Student: How does an antibody grip a patch of helices and loops where hydrophobic side chains lie among charged ones and exposed backbone? The target is a bacterial PIN domain-containing protein: MPPDSVLYWDSSAVLSALVKDRHSDQAWESARKKAYHLISSLVVAEVHAVLNRMNREGYLADILVKAALEAFSQGPWRLVRLDPLPSDIASLARKWPLRGADLWHLALAVRLKQDLPELGLLTFDRRLNAAAWGEGLWLSVGDGSVGR

The starting antibody Fv is: VH: QVQLVQSGAEVKKPGASVKVSCKASGYTSTADINHWVRQAPGQGLEWMGTIIILFDITNYAQKFQGRVSMTRDTSTSTVYMELSSLRYEDTAVYYCARDVQDGESSFYVRININFEYWGQGTLVTVSS VL: QSVLTQPASVSGSPGQSITISCTGTSSDGRYDYYFSWYQQHPGKAPKLMIYEVSKRHSGVSSRFSGSKSGNTASLTISGLQAEDEADYYCFSRPNSSNWVFGGGTKLTVL

Modelled complex:
Amino acid sequence: MPPDSVLYWDSSAVLSALVKDRHSDQAWESARKKAYHLISSLVVAEVHAVLNRMNREGYLADILVKAALEAFSQGPWRLVRLDPLPSDIASLARKWPLRGADLWHLALAVRLKQDLPELGLLTFDRRLNAAAWGEGLWLSVGDGSVGR
Amino acid sequence: QVQLVQSGAEVKKPGASVKVSCKASGYTSTADINHWVRQAPGQGLEWMGTIIILFDITNYAQKFQGRVSMTRDTSTSTVYMELSSLRYEDTAVYYCARDVQDGESSFYVRININFEYWGQGTLVTVSS
Amino acid sequence: QSVLTQPASVSGSPGQSITISCTGTSSDGRYDYYFSWYQQHPGKAPKLMIYEVSKRHSGVSSRFSGSKSGNTASLTISGLQAEDEADYYCFSRPNSSNWVFGGGTKLTVL
């Protein structure tokens, strides 16, 4: 049965689906919806980096890192083999006060929306979410948009 | 509530193996984390190992590495602990314990490890 | 090598408050993140009392409280009652395979 919507996930949103935090229930509710769930290679890198940092810092035991990575590998994720355009990065950087990784996610989502008009950006970062809203990347899934 | 029911007491000779079962009932999930903890007579609690049931990922205490195996049968909601090459000092009560995941979501890890629910214990006696 | 040290025994009279200590002695330095406490009556399975240093598990009396200072966790039982007579174990889990119970403390109610 074809999905009704397309979600592009930033790294923090994926991590909320893997390790318990205040957004975990919302992240899992979103992950269970009938949608294409898109991630980038940056998400893959950041998920591995964060989980291993939590382990080195003593917050996450070895067995739990293994479990989180297994859950990541078995999740509904579809890896996008596309980079953001440098011109989009430059123009969005002038418009939105974002960190480099968040800017990268936004620029990729803007590029993807050109071919996927229903695409929304799923993030729990307030600055990135505000920028996504301002670029028309709000969620079209039946629970309404994830905004302020 | 979760209930954990373990197999009955066993008497074994040195060098044998024992396999203890732990069947879960009530609200349970394959996302649950199961532990095995033993207690020799008059002694304290000793963690033996942990299995994350959904992924069949195990972590054994170094002391038992090579002698312990933890497995699960998700169709019967049962986990197993097998201890081989038994010695007299393996005489103990063997407990299964479980950290139960929320029933409203799929698996995500918690940073806390808790022994939230416990089985009744299985006495294993190693004697000649 | 991670070790959790508890006193072998403590005692108190009904109505008093008592405290059981649990001290980590590891270069890992992480015991203070995830201390939990378990009560065990003779012949019974352990019961989770306190998790995440200070949170009471469901159904546990408010007479039980937990705290920590540095690498030492403390379980305090106020208004001591006869049924509190039991063995008490702390637990901590560093970020590696060093998952340890303390040696246990026998609480006697005089």
């Amino acid at each position: 049965m074809p999905p009704d919507s397309v979600l592009y996930w930033d790294s923090s949103a994926v991590l909320s689906a893997l390790v318990k935090d205040r957004h975990s229930d919302q992240a899992w509710e979103s992950a269970r919806k009938k949608a294409y769930h898109l991630i980038s290679s940056l998400v893959v890198a950041e998920v591995h980096a964060v989980l291993n940092r939590m382990n080195r810092e003593g917050y996450l035991a070895d067995i739990l890192v293994k479990a989180a990575l297994e859950a990541f590998s078995q999740g509904p994720w579809r890896l996008v083999r596309l980079d953001p355009l440098p011109s989009d990065i430059a123009s969005l950087a002038r418009k939105w006060p974002l960190r480099g990784a968040d800017l990268w996610h936004l620029a990729l989502a803007v590029r993807l929306k050109q071919d996927l008009p229903e695409l929304g950006l799923l993030t729990f970062d307030r600055r990135l979410n505000a920028a996504a809203w301002g670029e028309g990347l709000w969620l079209s899934v039946g629970d309404g948009s994830v905004g302020r | 509530q979760v209930q954990l029911v373990q197999s009955g007491a066993e008497v074994k000779k040195p060098g044998a193996s024992v396999k203890v079962s732990c069947k879960a009932s009530g609200y349970t999930s394959t996302a649950d984390i199961n532990h095995w903890v033993r207690q020799a007579p008059g002694q304290g609690l000793e963690w033996m190992g942990t299995i994350i049931i959904l992924f069949d990922i195990t972590n054994y205490a170094q002391k038992f590495q090579g002698r312990v195996s933890m497995t699960r049968d998700t169709s019967t909601s049962t986990v197993y602990m097998e201890l081989s090459s038994l010695r007299y000092e393996d005489t103990a009560v063997y407990y299964c314990a479980r950290d139960v995941q929320d029933g409203e979501s799929s698996f995500y890890v918690r940073i806390n490890i808790n022994f939230e629910y416990w089985g009744q214990g299985t006495l294993v006696t190693v004697s000649s | 090598q991670s070790v959790l040290t508890q006193p072998a025994s403590v005692s108190g009279s009904p109505g008093q408050s008592i405290t059981i200590s649990c001290t980590g002695t590891s270069s890992d330095g992480r015991y203070d993140y995830y201390f939990s406490w378990y009560q065990q009556h003779p012949g019974k399975a352990p019961k989770l009392m306190i998790y995440e240093v200070s949170k009471r598990h469901s159904g546990v009396s408010s007479r039980f409280s937990g705290s920590k200072s540095g690498n030492t966790a403390s379980l305090t039982i106020s208004g001591l009652q006869a049924e509190d007579e039991a063995d008490y174990y702390c637990f901590s889990r560093p970020n590696s395979s060093n998952w340890v119970f303390g040696g246990g403390t026998k609480l006697t109610v005089l």

Tutor: It has to cover the greasy surface without stranding polar groups away from water. All structures and outcomes here are computed from modelled interfaces, not measured. H: and L: mark the binder's heavy and light chains, target residues have no prefix, and each chain is numbered sequentially.

Student: What happens with H:Ile57 to Thr and L:Arg93 to Asn?

Tutor: Predicted binding is reduced. In CDR-H2, the smaller, more polar threonine keeps Ile63 and Lys66 but loses Ala67. Position 93 in CDR-L3 only grazes the target either way. Lost hydrophobic packing may be the cost, although L:Trp99 gains contact with Ala61.

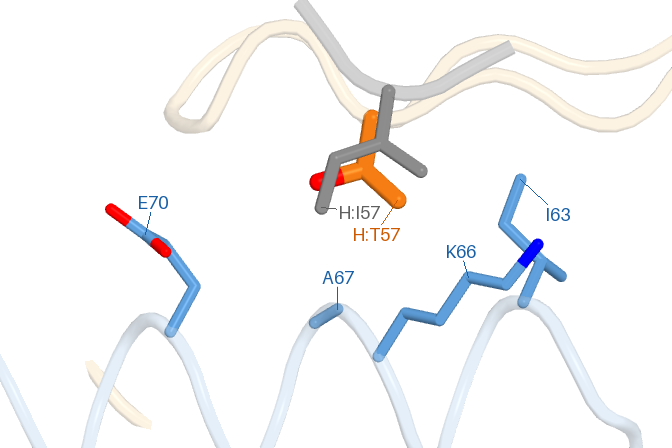
H:Ile57 to Thr beside Ile63, Lys66 and Ala67, with the old side chain gray, the new one orange and target residues blue. Only one of the repeated predictions is pictured each time, with dashes for its possible hydrogen bonds; the text follows the consensus of the predictions, so the two can differ.

Student: And H:Asn59 to Tyr, H:Phe107 to Ile and L:Tyr34 to Phe?

Tutor: This candidate is predicted to bind much more weakly. Originally H:Asn59 meets Ile63, H:Phe107 meets Ala67, and L:Tyr34 hydrogen-bonds to the Tyr59 backbone. The candidate cannot be placed reliably, so the cause stays open.

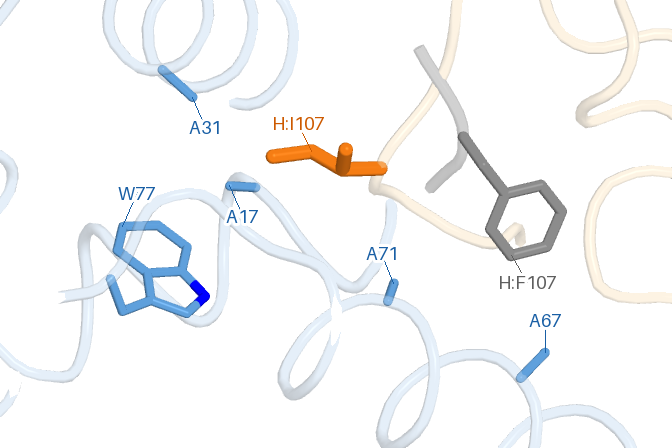
H:Phe107 to Ile, with Ala17, Ala67 and Ala71.

Student: What about H:Ile33 to Phe with H:Phe55 to Lys?

Tutor: Predicted affinity is far lower, and the pose is uncertain. H:Ile33 in CDR-H1 only brushes Leu64, whereas the H:Phe55 ring in CDR-H2 lies along Ala67, Glu70, Ala71 and Gln74. A flexible, charged lysine plausibly covers that helix face poorly, though added bulk at 33 could also matter.

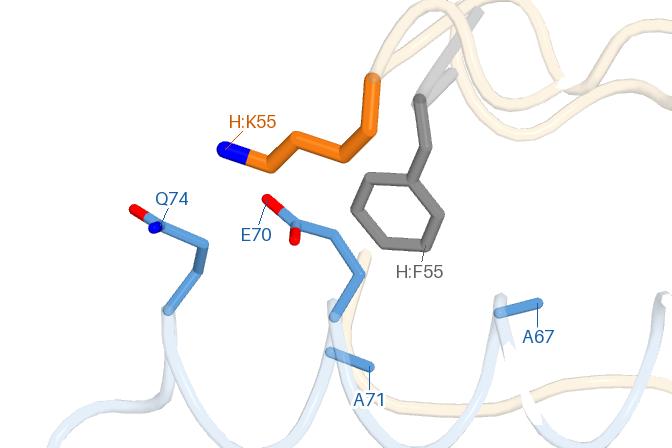
H:Phe55 to Lys, with Ala67, Glu70, Ala71 and Gln74.

Student: How do H:Glu104 to Arg, H:Val109 to Lys and L:Tyr33 to Trp fare?

Tutor: They are predicted to destabilize the complex. In CDR-H3, H:Arg104 gains a salt bridge to Asp25, but H:Lys109 abandons valine's pocket of Val19, Leu64, Ala67 and Ala68 and loses the backbone hydrogen bond to Leu18. H:Tyr108 also loses its bond to Asp25, while L:Trp33 stays against Tyr59. The pocket probably disfavors a charge.

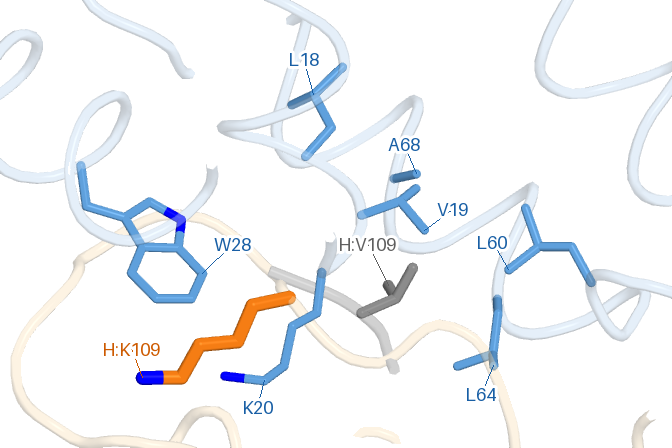
H:Val109 to Lys, with Leu18, Val19, Lys20, Trp28 and Leu64.

Student: Consider H:Thr50 to Trp, H:Ser105 to Ile and H:Ile111 to Met.

Tutor: Predicted binding is sharply reduced, with no dependable structure. Beforehand, H:Thr50 skims Ile63, H:Ser105 rests on Trp28, and H:Ile111 lightly meets the patch around Val19 and Leu60. Crowding by larger side chains is possible, but only a guess.

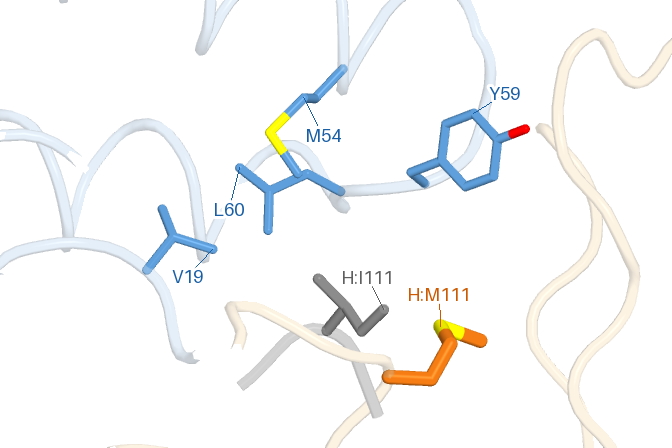
H:Ile111 to Met, laid onto the earlier pose near Val19, Met54, Tyr59 and Leu60.

Student: What comes of H:Ile52 to Val and H:Arg110 to Gln?

Tutor: The pair is predicted to bind more tightly and becomes the current lead. Though smaller, H:Val52 in CDR-H2 keeps Ile63 and adds Ala67. Arginine at 110 lay against Lys20, which glutamine only brushes, so repulsion between positive charges may ease. H:Ser105 loses its packing against Trp28. Either substitution could supply the gain.

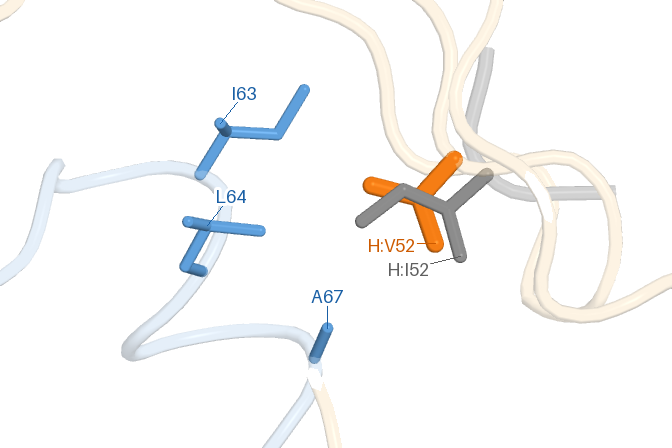
H:Ile52 to Val, with Ile63, Leu64 and Ala67.

Student: And H:Phe55 to Ile with H:Phe107 to Leu?

Tutor: Predicted affinity falls far below the current lead's, and no trustworthy pose emerges. In the lead, H:Phe55 covers the helix from Ala67 to Gln74, and H:Phe107 now meets Trp28. Branched side chains remain hydrophobic but may not replace flat rings.

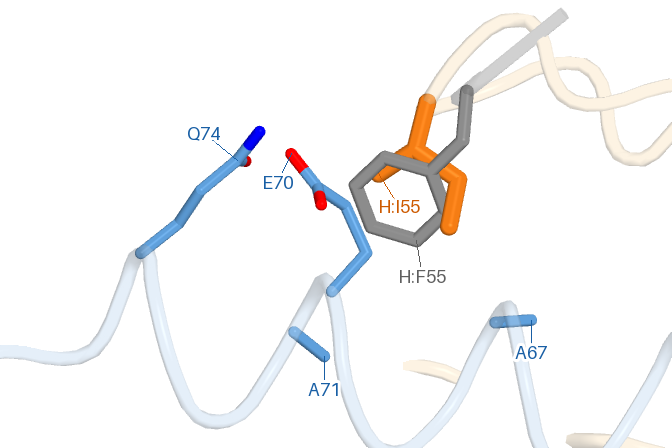
H:Phe55 to Ile, with Ala67, Glu70, Ala71 and Gln74.

Student: What about H:Val52 to Ala and H:Tyr108 to Leu?

Tutor: That candidate is predicted to bind more weakly. H:Ala52 no longer reaches Ala67. H:Leu108 keeps Val19, Lys20 and Ser24 but loses Leu18, Trp28 and the hydrogen bond to Asp25. Both positions cover less surface, so both may contribute.

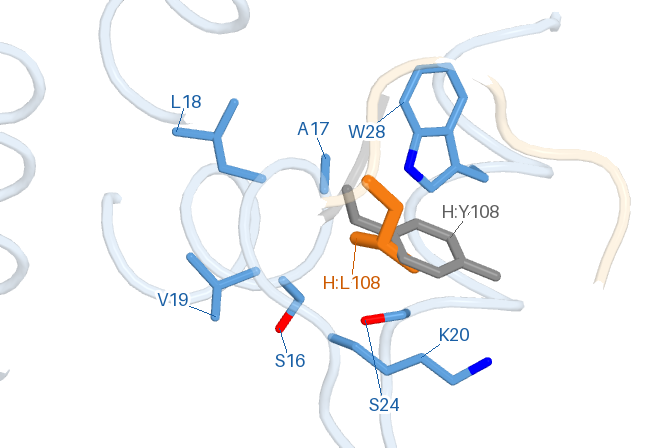
H:Tyr108 to Leu, with Leu18, Val19, Lys20, Ser24 and Trp28.

Student: How about L:Arg30 to Gly and L:Arg93 to Asn?

Tutor: Predicted binding is essentially unchanged, so the lead stays. Hydrogen bonds disappear from L:Arg30 in CDR-L1 to the Asn55 and Arg56 backbone, and from L:Arg93 to the Gly58 backbone. The contacts do not explain this tolerance; perhaps water readily replaces those bonds.

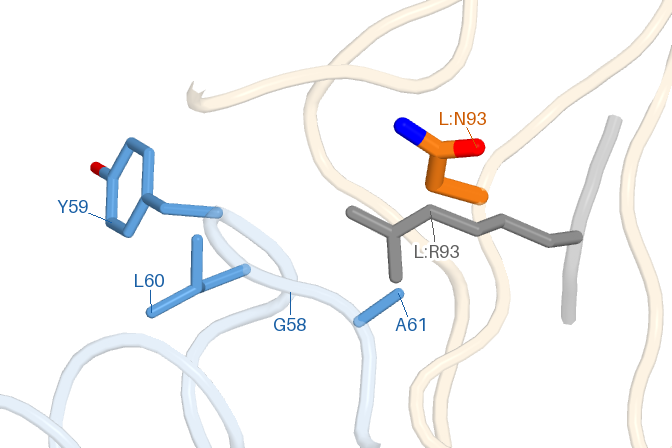
L:Arg93 to Asn, with Gly58, Tyr59, Leu60 and Ala61.

Student: Take H:Phe55 to Ile with L:Ser96 to Thr.

Tutor: They are predicted to destabilize the complex greatly, leaving its geometry unclear. In the lead, L:Ser96 of CDR-L3 hydrogen-bonds to Asp62, which an extra methyl could disturb. Still, repeated losses when H:Phe55 changes suggest that its ring matters, although it never changes alone.

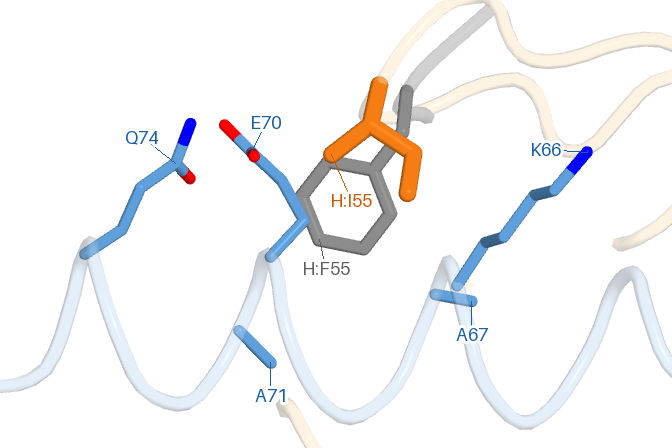
H:Phe55 to Ile, with Lys66, Ala67, Glu70, Ala71 and Gln74.

Student: What follows from H:Val52 to Tyr, H:Ile113 to Val and L:Tyr33 to Phe?

Tutor: Much lower predicted affinity, without a reliable pose. In the lead, H:Val52 fits against Ile63 and Ala67, H:Ile113 grazes Leu64, and L:Tyr33 lies on Tyr59. Tyrosine may be too large at 52, but the other substitutions cannot be excluded.

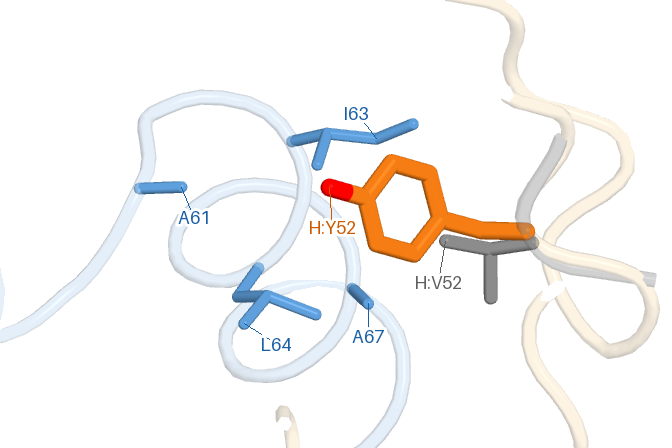
H:Val52 to Tyr, laid onto the earlier pose near Ile63, Leu64 and Ala67.

Student: And H:Ile57 to Arg with H:Phe107 to Tyr?

Tutor: Predicted binding is greatly reduced, and the placement is doubtful. H:Ile57 sits against Ile63, Lys66 and Ala67, so arginine could put positive charge beside a lysine. Tyrosine adds a hydroxyl to the ring that meets Trp28. Either added polarity might be costly.

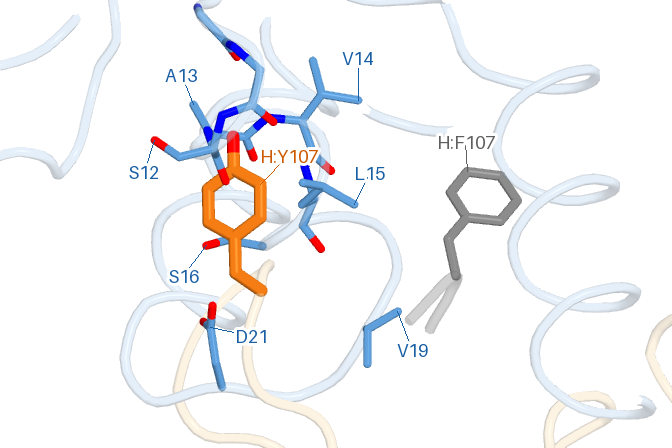
H:Phe107 to Tyr, laid onto the earlier pose with Leu15, Ser16, Val19 and Asp21.

Student: What about H:Ile111 to Leu, L:Tyr33 to His and L:Tyr34 to Phe?

Tutor: These are predicted to stabilize the complex, and all enter the current lead. In CDR-L1, L:His33 keeps Tyr59 and adds hydrogen bonds to the backbone of Glu57 and Gly58. L:Phe34 settles against Tyr59, whereas the previous lead's tyrosine had no steady contact. H:Leu111 keeps Val19 but loses Leu60, and L:Arg93 loses its Gly58 bond. A closer fit to this target loop may outweigh those losses.

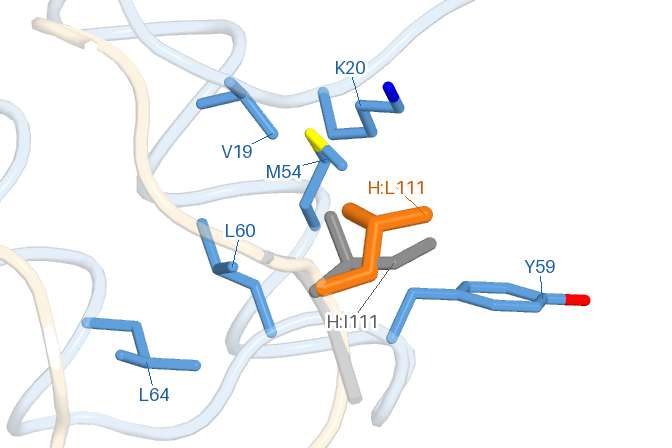
H:Ile111 to Leu, with Val19, Met54, Tyr59 and Leu60.

Student: How do H:Asp102 to Pro and L:Asp32 to Phe fare?

Tutor: Predicted affinity is higher, making this the current lead. The aspartates only skim the target, at Lys20 and at Gly58 and Tyr59 respectively, and neither replacement touches it steadily. Elsewhere, L:Tyr31 gains Gly58, L:Arg93 regains its Gly58 bond, and L:Ser96 pairs backbones with Asp62. L:His33 loses its backbone bond to Gly58, and H:Ile113 leaves Leu64. The benefit seems indirect, perhaps through the shapes of CDR-H3 and CDR-L1.

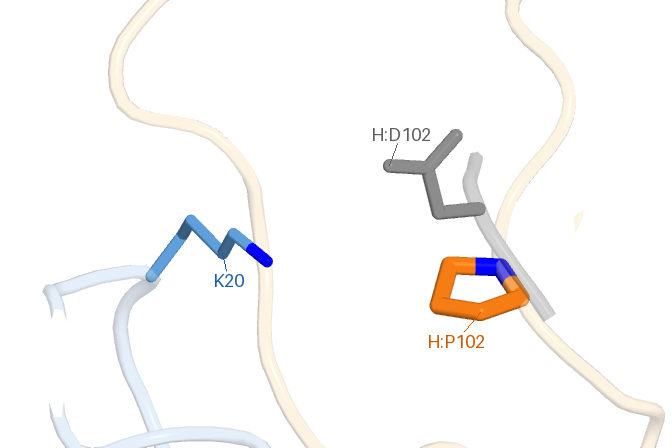
H:Asp102 to Pro, with Lys20.

Student: And H:Tyr108 to Trp with L:Arg93 to Gln?

Tutor: Predicted binding is about the same, and the lead is kept. Tryptophan preserves tyrosine's packing but lacks the Asp25 hydrogen bond, while glutamine gives up the bond to Gly58. Set beside the leucine candidate, this suggests that aromatic coverage at 108 matters more than the hydroxyl.

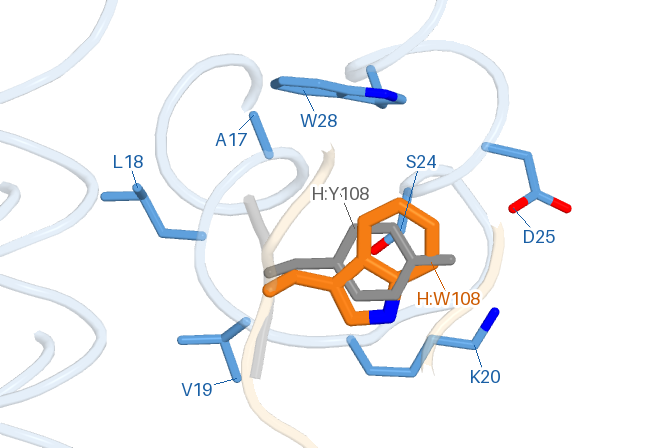
H:Tyr108 to Trp, with Leu18, Lys20, Ser24, Asp25 and Trp28.

Student: Which design comes out best overall?

Tutor: The current lead, predicted to bind far more tightly than the start, with a confidently modelled interface. It carries H:Ile52 to Val, H:Asp102 to Pro, H:Arg110 to Gln, H:Ile111 to Leu, L:Asp32 to Phe, L:Tyr33 to His and L:Tyr34 to Phe.

Its sequences are: VH: QVQLVQSGAEVKKPGASVKVSCKASGYTSTADINHWVRQAPGQGLEWMGTIVILFDITNYAQKFQGRVSMTRDTSTSTVYMELSSLRYEDTAVYYCARDVQPGESSFYVQLNINFEYWGQGTLVTVSS VL: QSVLTQPASVSGSPGQSITISCTGTSSDGRYFHFFSWYQQHPGKAPKLMIYEVSKRHSGVSSRFSGSKSGNTASLTISGLQAEDEADYYCFSRPNSSNWVFGGGTKLTVL

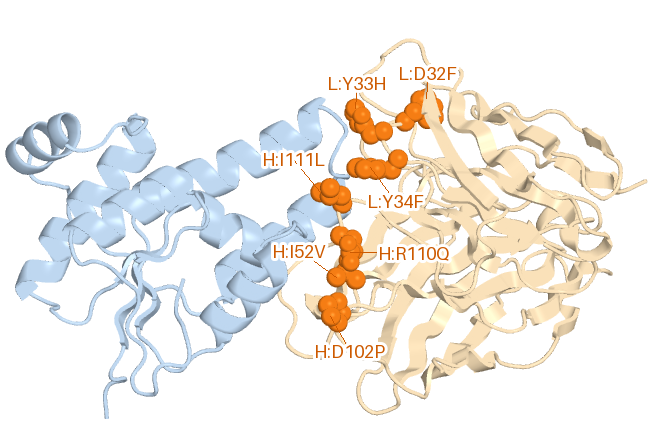
The whole final complex, with the target pale blue, the binder pale orange and side chains that differ from the start as orange spheres.

Student: So what does this target want from a binder?

Tutor: Because substitutions come in groups, preferences at single positions are inferences. Along the helix from Ile63 to Gln74, the predictions favor compact hydrophobic side chains at H:Val52 and H:Ile57 beside the flat ring of H:Phe55. In CDR-H3, they favor an aromatic at H:Tyr108 against Leu18 and Trp28, a small nonpolar H:Val109 pairing backbones with Leu18 and Lys20, and a neutral H:Gln110 beside Lys20. At the loop around Gly58 and Tyr59, they favor hydrogen bonding and ring packing from L:His33 and L:Phe34, while the bonds from L:Arg30 and L:Arg93 look dispensable. They argue against charges at heavy positions 55, 57 and 109, very small or bulky residues at 52, and aliphatic replacements for the rings at 55, 107 and 108.